User: The target is D-dopachrome decarboxylase from Asteroidea.

Target sequence: MPFCELNTSVPKAKVDESFVKEFSQLVANIVDGPEKGVTIQVNPDQIIIRAGSMEPSAIAEIHGYNPDYFTDVMREKWVVSLTSFLSEKLGITDHGRIIVSFHHKAPTHVGIFGKLVSQMKPK

Starting antibody Fv, with heavy (HC) and light (LC) chains each numbered sequentially: VH: EVQLVQSGAEVKKPGSSVKVSCKASGGTFSKYAISWVRQAPGQGLEWMGVILIFSGLTDYAQKFQGRVTITADESTSTAYMELSSLRSEDTAVYYCARDRDEIPTFGLAYWGQGTLVTVSS VL: NFMLTQPHSVSESPGKTVTISCTRSSGSFPGVFLQWYQQRPGSAPTTVIYRANERPSGVPDRFSGSIDSSSNSASLTISGLKTEDEADYYCQSVNVKHFNLVFGGGTKLTVL

Modelled complex:
Amino acid sequence: MPFCELNTSVPKAKVDESFVKEFSQLVANIVDGPEKGVTIQVNPDQIIIRAGSMEPSAIAEIHGYNPDYFTDVMREKWVVSLTSFLSEKLGITDHGRIIVSFHHKAPTHVGIFGKLVSQMKPK
Amino acid sequence: EVQLVQSGAEVKKPGSSVKVSCKASGGTFSKYAISWVRQAPGQGLEWMGVILIFSGLTDYAQKFQGRVTITADESTSTAYMELSSLRSEDTAVYYCARDRDEIPTFGLAYWGQGTLVTVSS
Amino acid sequence: NFMLTQPHSVSESPGKTVTISCTRSSGSFPGVFLQWYQQRPGSAPTTVIYRANERPSGVPDRFSGSIDSSSNSASLTISGLKTEDEADYYCQSVNVKHFNLVFGGGTKLTVL
């Protein structure tokens, strides 16, 4: 169940409902999983300075507990796909201003439905 | 200006292998993805596989898995596609194609001239 | 896995407008990952539209592309048709997990 947080200095008008839905669908495609397991949070209008510049930037944080989503191969696929999507949709043509980071968590460190993931049986 | 120049036409026997080269110029070779696409006579375009040159990551169409190998030589800016266990239905024009510059698009912006491979007994 | 379906052929008179459809069988188009290629007989394909609606340098502005989410289809529109536009046209998208490029079956455009 991936959780993706996007922080960007890009204005809210560029991250409308259509953008968020497309982002959710992309993440489901990347992990080859159901969209119902995807959570997207977008924070526009953020104050971000990178390399001394206030030019538009985006920081995407990919969280989850499924190790299959965080292999070396998968991380490269996430980075390539997200950079292409965010660059096009947010108008950020300098790829050095799009950062993708991975936060693989143990099942003992994530809770949903009022339980730790480690307490849930894989079915 | 980006150019992709492929090796010349080949005539092969069934059961043999072919290795087609694709020399790239223009831009930094290692930053791009190179795909291989074939087209049988009178047929449409068929994707065979890709290499992301920087990491060496490859992916192949399931149809060709186990028969195709895609490699790259950064020192000569050349990509290669090798197809083994050739059959008559592998007769086709084989294209290499490159993604757009540093922006990953999963599109084929620049195409080689094509290499005809004829498999006949 | 998905398929892209195009009409086998279309025809129209010079000066008129034609639209070539490309329908995705399952899942949504990931809006930035859609291209259109033109292929003339005996030649390699060339890009006429990338990222769904952008034209490479040198492609006339009478070529345009769009996506219709409600019908899960993409369209290539060529206005002011010229006889030189007679070619095969392919749409292409990607299965993002596998970097697997997916081509439509192609559409033969005849300019009468």

Expert: All structures and binding outcomes here are predicted rather than measured.

User: The first variant has HC F to P at position 106 and LC K to A at 97. What happens?

Expert: HC F106 rests on target V80 and S81, while LC K97 contacts target I30 and D32 and makes a backbone hydrogen bond to K77. Predicted binding is reduced. No reliable pose emerges, but both replacements probably leave less surface for packing.

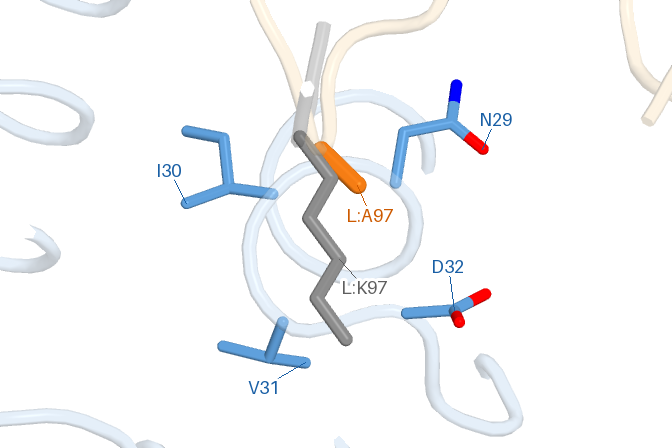
LC K to A at 97, overlaid on the earlier pose, with the old side chain gray, the new one orange and target N29 to D32 blue. The close-ups each come from a single predicted structure, whose polar contacts are dashed; only those that persist from model to model count as bonds in the text.

User: What about HC S to R at 55 with LC F to Q at 33?

Expert: HC S55 hydrogen-bonds to target E76, and LC F33 lies against target S84. The calculation disfavors the pair. Its placement is uncertain, and losing either interaction could be responsible.

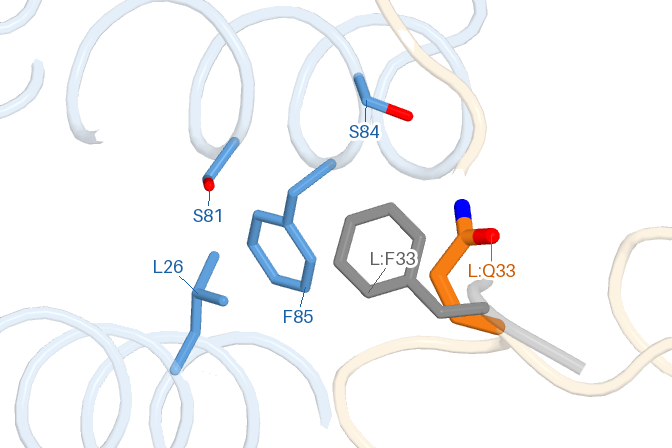
LC F to Q at 33, overlaid on the earlier pose near target L26, S81, S84 and F85.

User: And LC V to L at 96 alone?

Expert: The valine touches target L26. Leucine is expected to help greatly, and this variant becomes the template. It keeps that contact and reaches target N29, I30 and S81, suggesting that a longer hydrophobic side chain fills space between helices. Elsewhere, HC L57 gains contact with target K77, and LC S28 a backbone hydrogen bond to target N29.

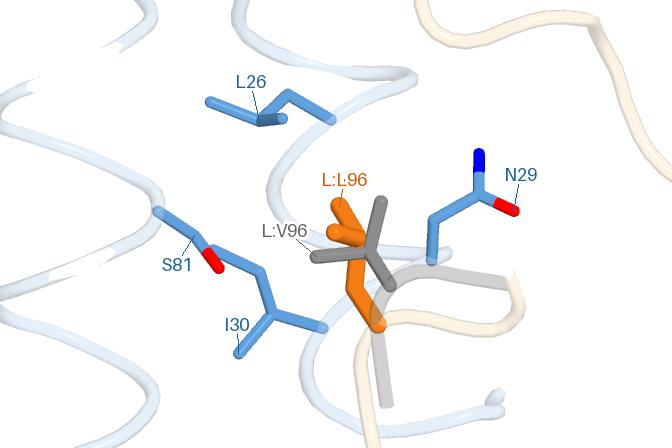
LC V to L at 96, beside target L26, N29, I30 and S81.

User: How does HC I to N at 103 fare with LC F to E at 99?

Expert: In the template, HC I103 covers target V80, T83, S84 and H95, and LC F99 meets target K77 and V80. Predicted binding falls sharply, with no dependable pose. Polar replacements probably suit the hydrophobic target V80 poorly.

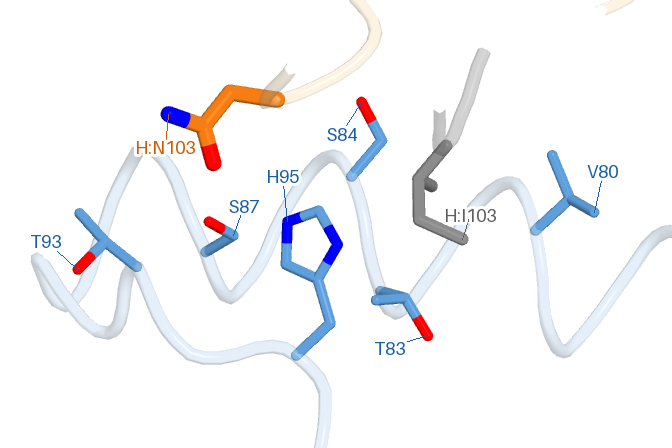
HC I to N at 103, overlaid on the earlier pose near target V80, T83, S84 and H95.

User: Next is HC L to F at 57 with LC F to L at 29.

Expert: HC L57 sits against target E76 and K77, whereas LC F29 only grazes target Q25. This variant is strongly disfavored. The new HC ring merely brushes the leucine's partners, and LC L29 makes no lasting target contact. The ring may fit badly, or the LC loop may lose internal support.

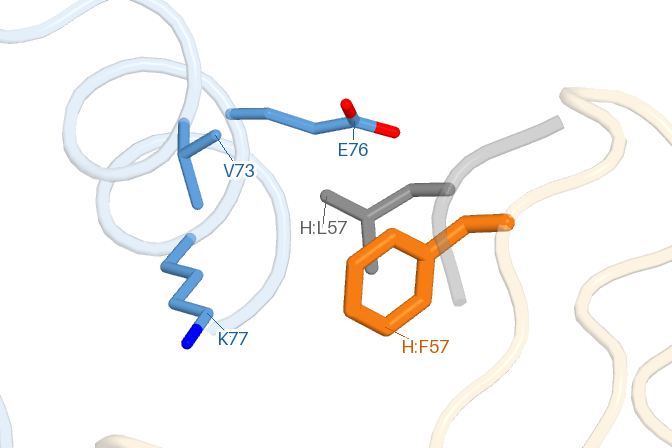
HC L to F at 57, beside target V73, E76 and K77.

User: What of HC F to N at 106 plus LC F to Y at 99?

Expert: Both phenylalanines touch target V80, and LC F99 also meets target K77. By the model, binding is much less likely. The pose is unresolved, though added polarity around that valine is a plausible cost.

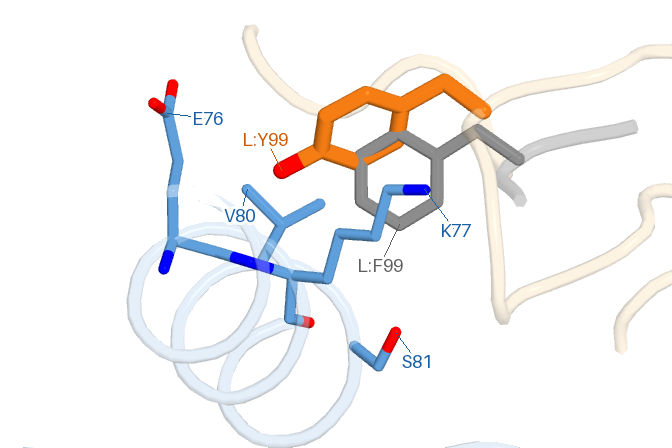
LC F to Y at 99, beside target E76, K77, V80 and S81.

User: And HC L to D at 57 with HC I to Q at 103?

Expert: The leucine contacts target E76 and K77, and the isoleucine target V80, T83, S84 and H95. These mutations are expected to hurt badly, and no clear pose results. Aspartate may repel target E76, while glutamine puts an amide where hydrocarbon was packed.

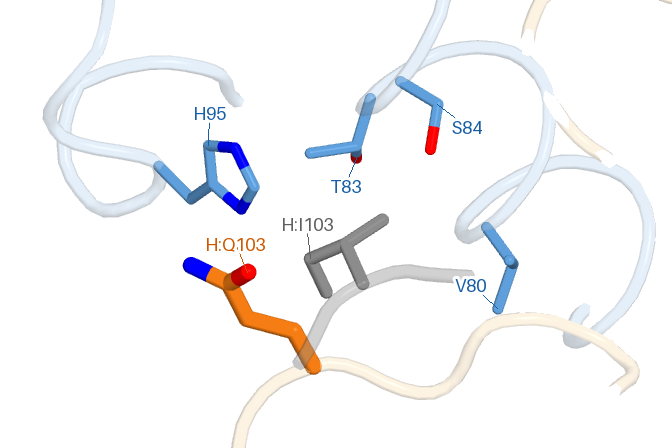
HC I to Q at 103, beside target V80, T83, S84 and H95.

User: Suppose HC L to T at 57 comes with LC F to M at 33?

Expert: HC L57 leans on target E76 and K77, and LC F33 on target L26 and S84. The calculation heavily disfavors this combination and cannot place it reliably. Threonine may be too short, or flexible methionine a poor substitute for a flat ring.

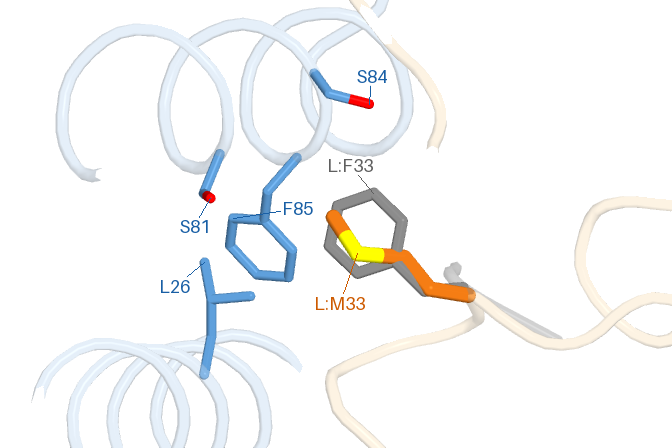
LC F to M at 33, beside target L26, S81, S84 and F85.

User: What does F to Y at both HC 106 and LC 33 do?

Expert: The HC ring touches target V80, and the LC ring target L26 and S84. Predicted binding is greatly reduced, leaving the new contacts uncertain. Only hydroxyls are added, so at least one site may lack room or a partner for one.

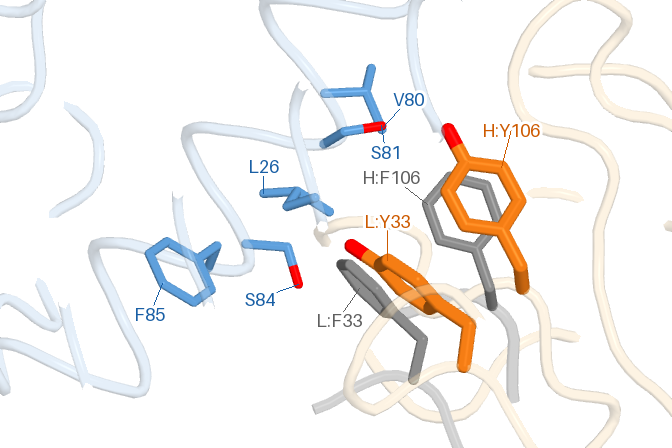
F to Y at HC 106 and LC 33, beside target L26, V80, S81, S84 and F85.

User: How about HC L to R at 52 and LC F to T at 33?

Expert: HC L52 skims target E76 and V80, while LC F33 rests on target L26 and S84. The variant is far less likely to bind, by the model, and has no settled pose. Every variant replacing LC F33 ranks lower, hinting that phenylalanine matters, but none changes it alone.

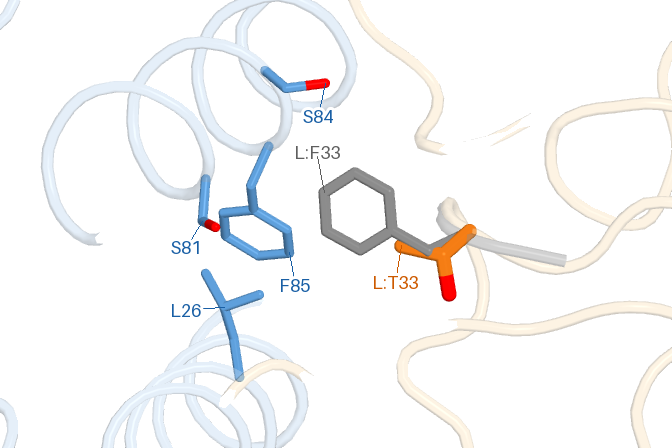
LC F to T at 33, overlaid on the earlier pose near target L26, S81, S84 and F85.

User: Consider LC L to R at 96 with LC F to L at 99.

Expert: LC L96 contacts target L26, N29, I30 and S81, and LC F99 target K77 and V80. The pair is expected to hurt severely. Without a trustworthy pose, one possible explanation is that arginine brings charge into a partly hydrophobic site.

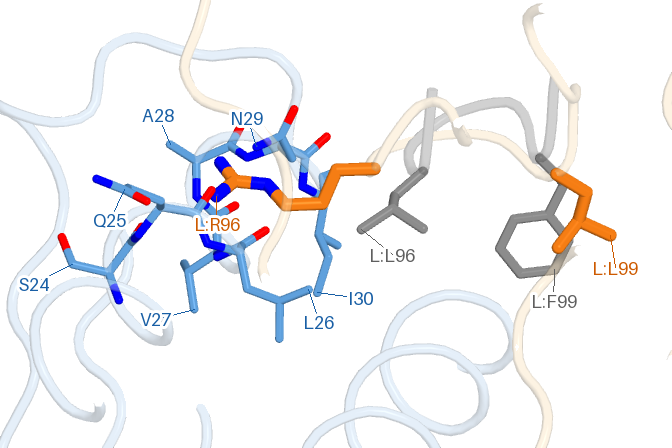
LC L to R at 96 and F to L at 99, overlaid on the earlier pose near target S24 to I30.

User: What about just HC I to L at 103?

Expert: Isoleucine lies against target V80, T83, S84 and H95. Predicted binding drops. Leucine keeps those partners, but HC L57 loses target K77 and LC V32 loses target E88. The local contacts don't explain the result, though branching nearer the backbone may fit better.

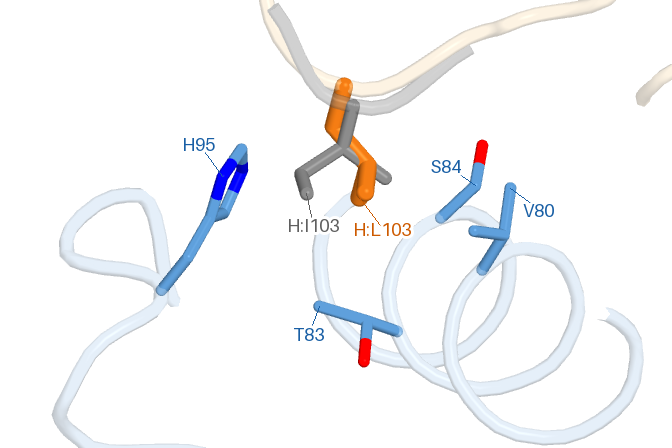
HC I to L at 103, beside target V80, T83, S84 and H95.

User: And HC D to M at 59 with LC F to E at 99?

Expert: HC D59 forms a salt bridge with target K77, and LC F99 touches target K77 and V80. This is strongly disfavored, with no convincing pose. Methionine cannot keep the salt bridge, and glutamate probably cannot replace the ring's packing.

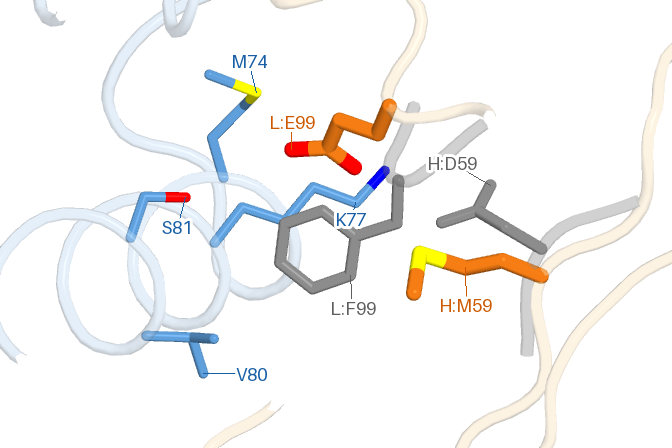
HC D to M at 59 and LC F to E at 99, overlaid on the earlier pose near target M74, K77, V80 and S81.

User: How does HC I to V at 103 fare with LC G to S at 31?

Expert: HC I103 covers target V80, T83, S84 and H95, while LC G31 has no stable target contact. Predicted binding is improved, and both mutations enter the template. Valine keeps the same partners, and serine hydrogen-bonds to target E22 and K89, with a backbone bond to E22 too. LC K97 also gains target V31. The new polar bonds may explain the gain, but neither mutation is isolated.

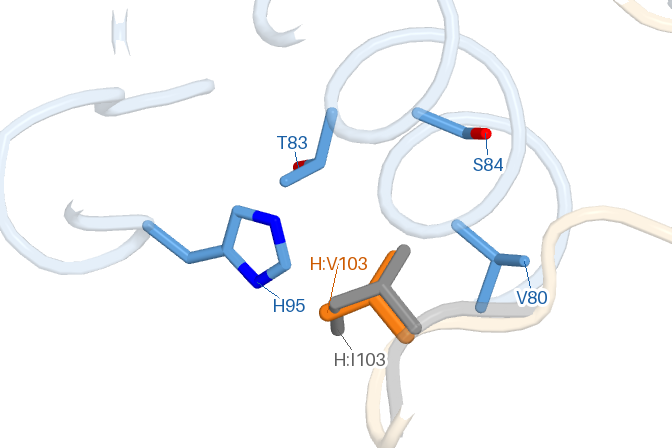
HC I to V at 103, beside target V80, T83, S84 and H95.

User: Next is HC L to V at 57 with LC K to V at 97.

Expert: HC L57 now touches target E76. LC K97 meets target V31, D32 and M74, with a backbone hydrogen bond to K77. The model makes binding much less likely and gives no firm pose. The shorter valines may fail to reach these partners.

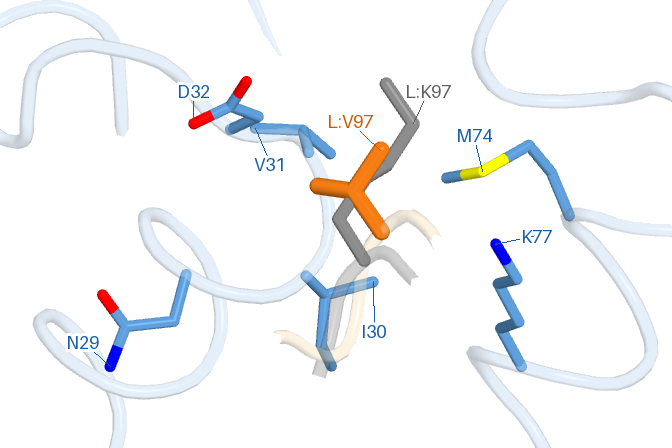
LC K to V at 97, beside target V31, D32, M74 and K77.

User: What of LC P to I at 30 with LC R to K at 51?

Expert: LC P30 hardly reaches target E22, and LC R51 lies against target E88 in a salt bridge. The calculation strongly favors this variant, which becomes the template. Isoleucine contacts target E22, Q25, L26 and F85, while lysine preserves the salt bridge. The added hydrophobic packing is a likely reason, although the two effects cannot be separated.

Other contacts shift too. Target S84 gains a backbone hydrogen bond with HC V103 and contact with LC V32, and target S81 meets LC F33. LC V32, L96 and K97 lose target K89, L26 and V31, respectively.

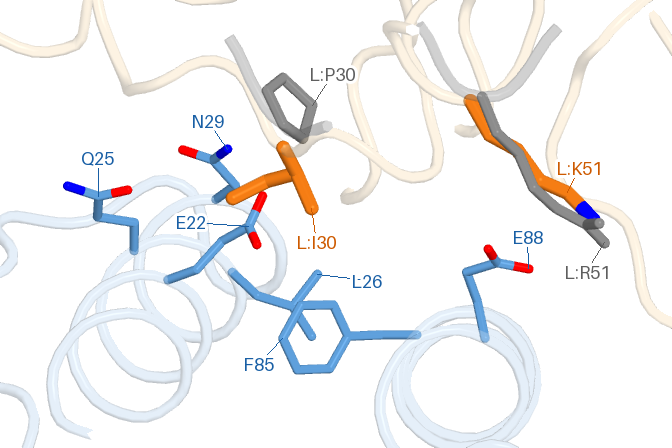
LC P to I at 30 and R to K at 51, beside target E22, Q25, L26, F85 and E88.

User: And HC F to H at 54 with HC F to V at 106?

Expert: HC F54 has no persistent target contact, and HC F106 rests on target V80. Predicted binding is sharply reduced. Histidine makes no steady contact either, and valine meets target E88 instead. HC S55 and L57 lose target E76, while HC D101 approaches the like-charged target E88, suggesting that the binder shifts unfavorably.

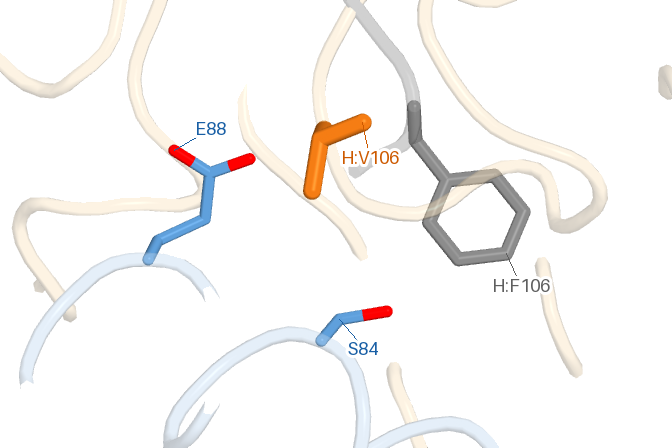
HC F to V at 106, with the old binder overlaid on the new pose near target S84 and E88.

User: Which design ranks best overall?

Expert: The template with HC V103 and LC I30, S31, K51 and L96, whose predicted binding is far better than the start's.

Its sequence: VH: EVQLVQSGAEVKKPGSSVKVSCKASGGTFSKYAISWVRQAPGQGLEWMGVILIFSGLTDYAQKFQGRVTITADESTSTAYMELSSLRSEDTAVYYCARDRDEVPTFGLAYWGQGTLVTVSS VL: NFMLTQPHSVSESPGKTVTISCTRSSGSFISVFLQWYQQRPGSAPTTVIYKANERPSGVPDRFSGSIDSSSNSASLTISGLKTEDEADYYCQSVNLKHFNLVFGGGTKLTVL

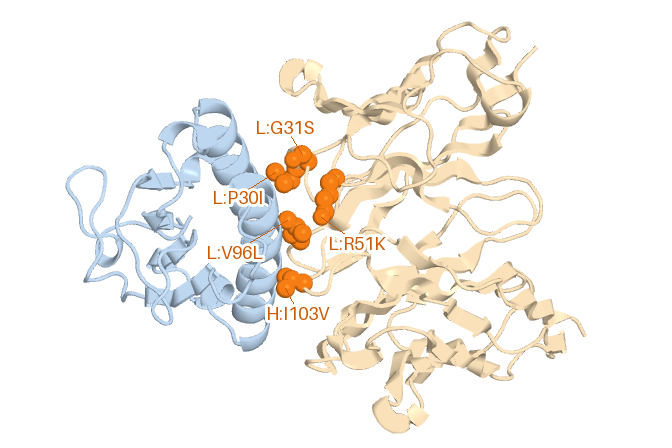
The final complex, with the target pale blue, the binder pale orange and side chains differing from the start as orange spheres.

User: What does this target want from a binder?

Expert: The predictions favor hydrophobic packing along its helices. The clearest case is leucine at LC 96, against target N29, I30 and S81. The best design also places LC I30 against target L26 and F85, and LC F33 against target S81 and S84. It surrounds target V80 with HC P104, HC F106, LC F99 and a beta-branched hydrophobic residue at HC 103.

Polar partners complete the modelled interface: HC S55 for target E76, acidic HC D59 for target K77, LC S31 for target E22 and K89, and a basic residue at LC 51 for target E88.

The predictions disfavor leucine at HC 103. They also argue against replacing the contacting phenylalanines, even with tyrosine, putting polar or charged groups at the hydrophobic positions, or changing HC L57 or LC K97, though these cautions rest on paired mutations.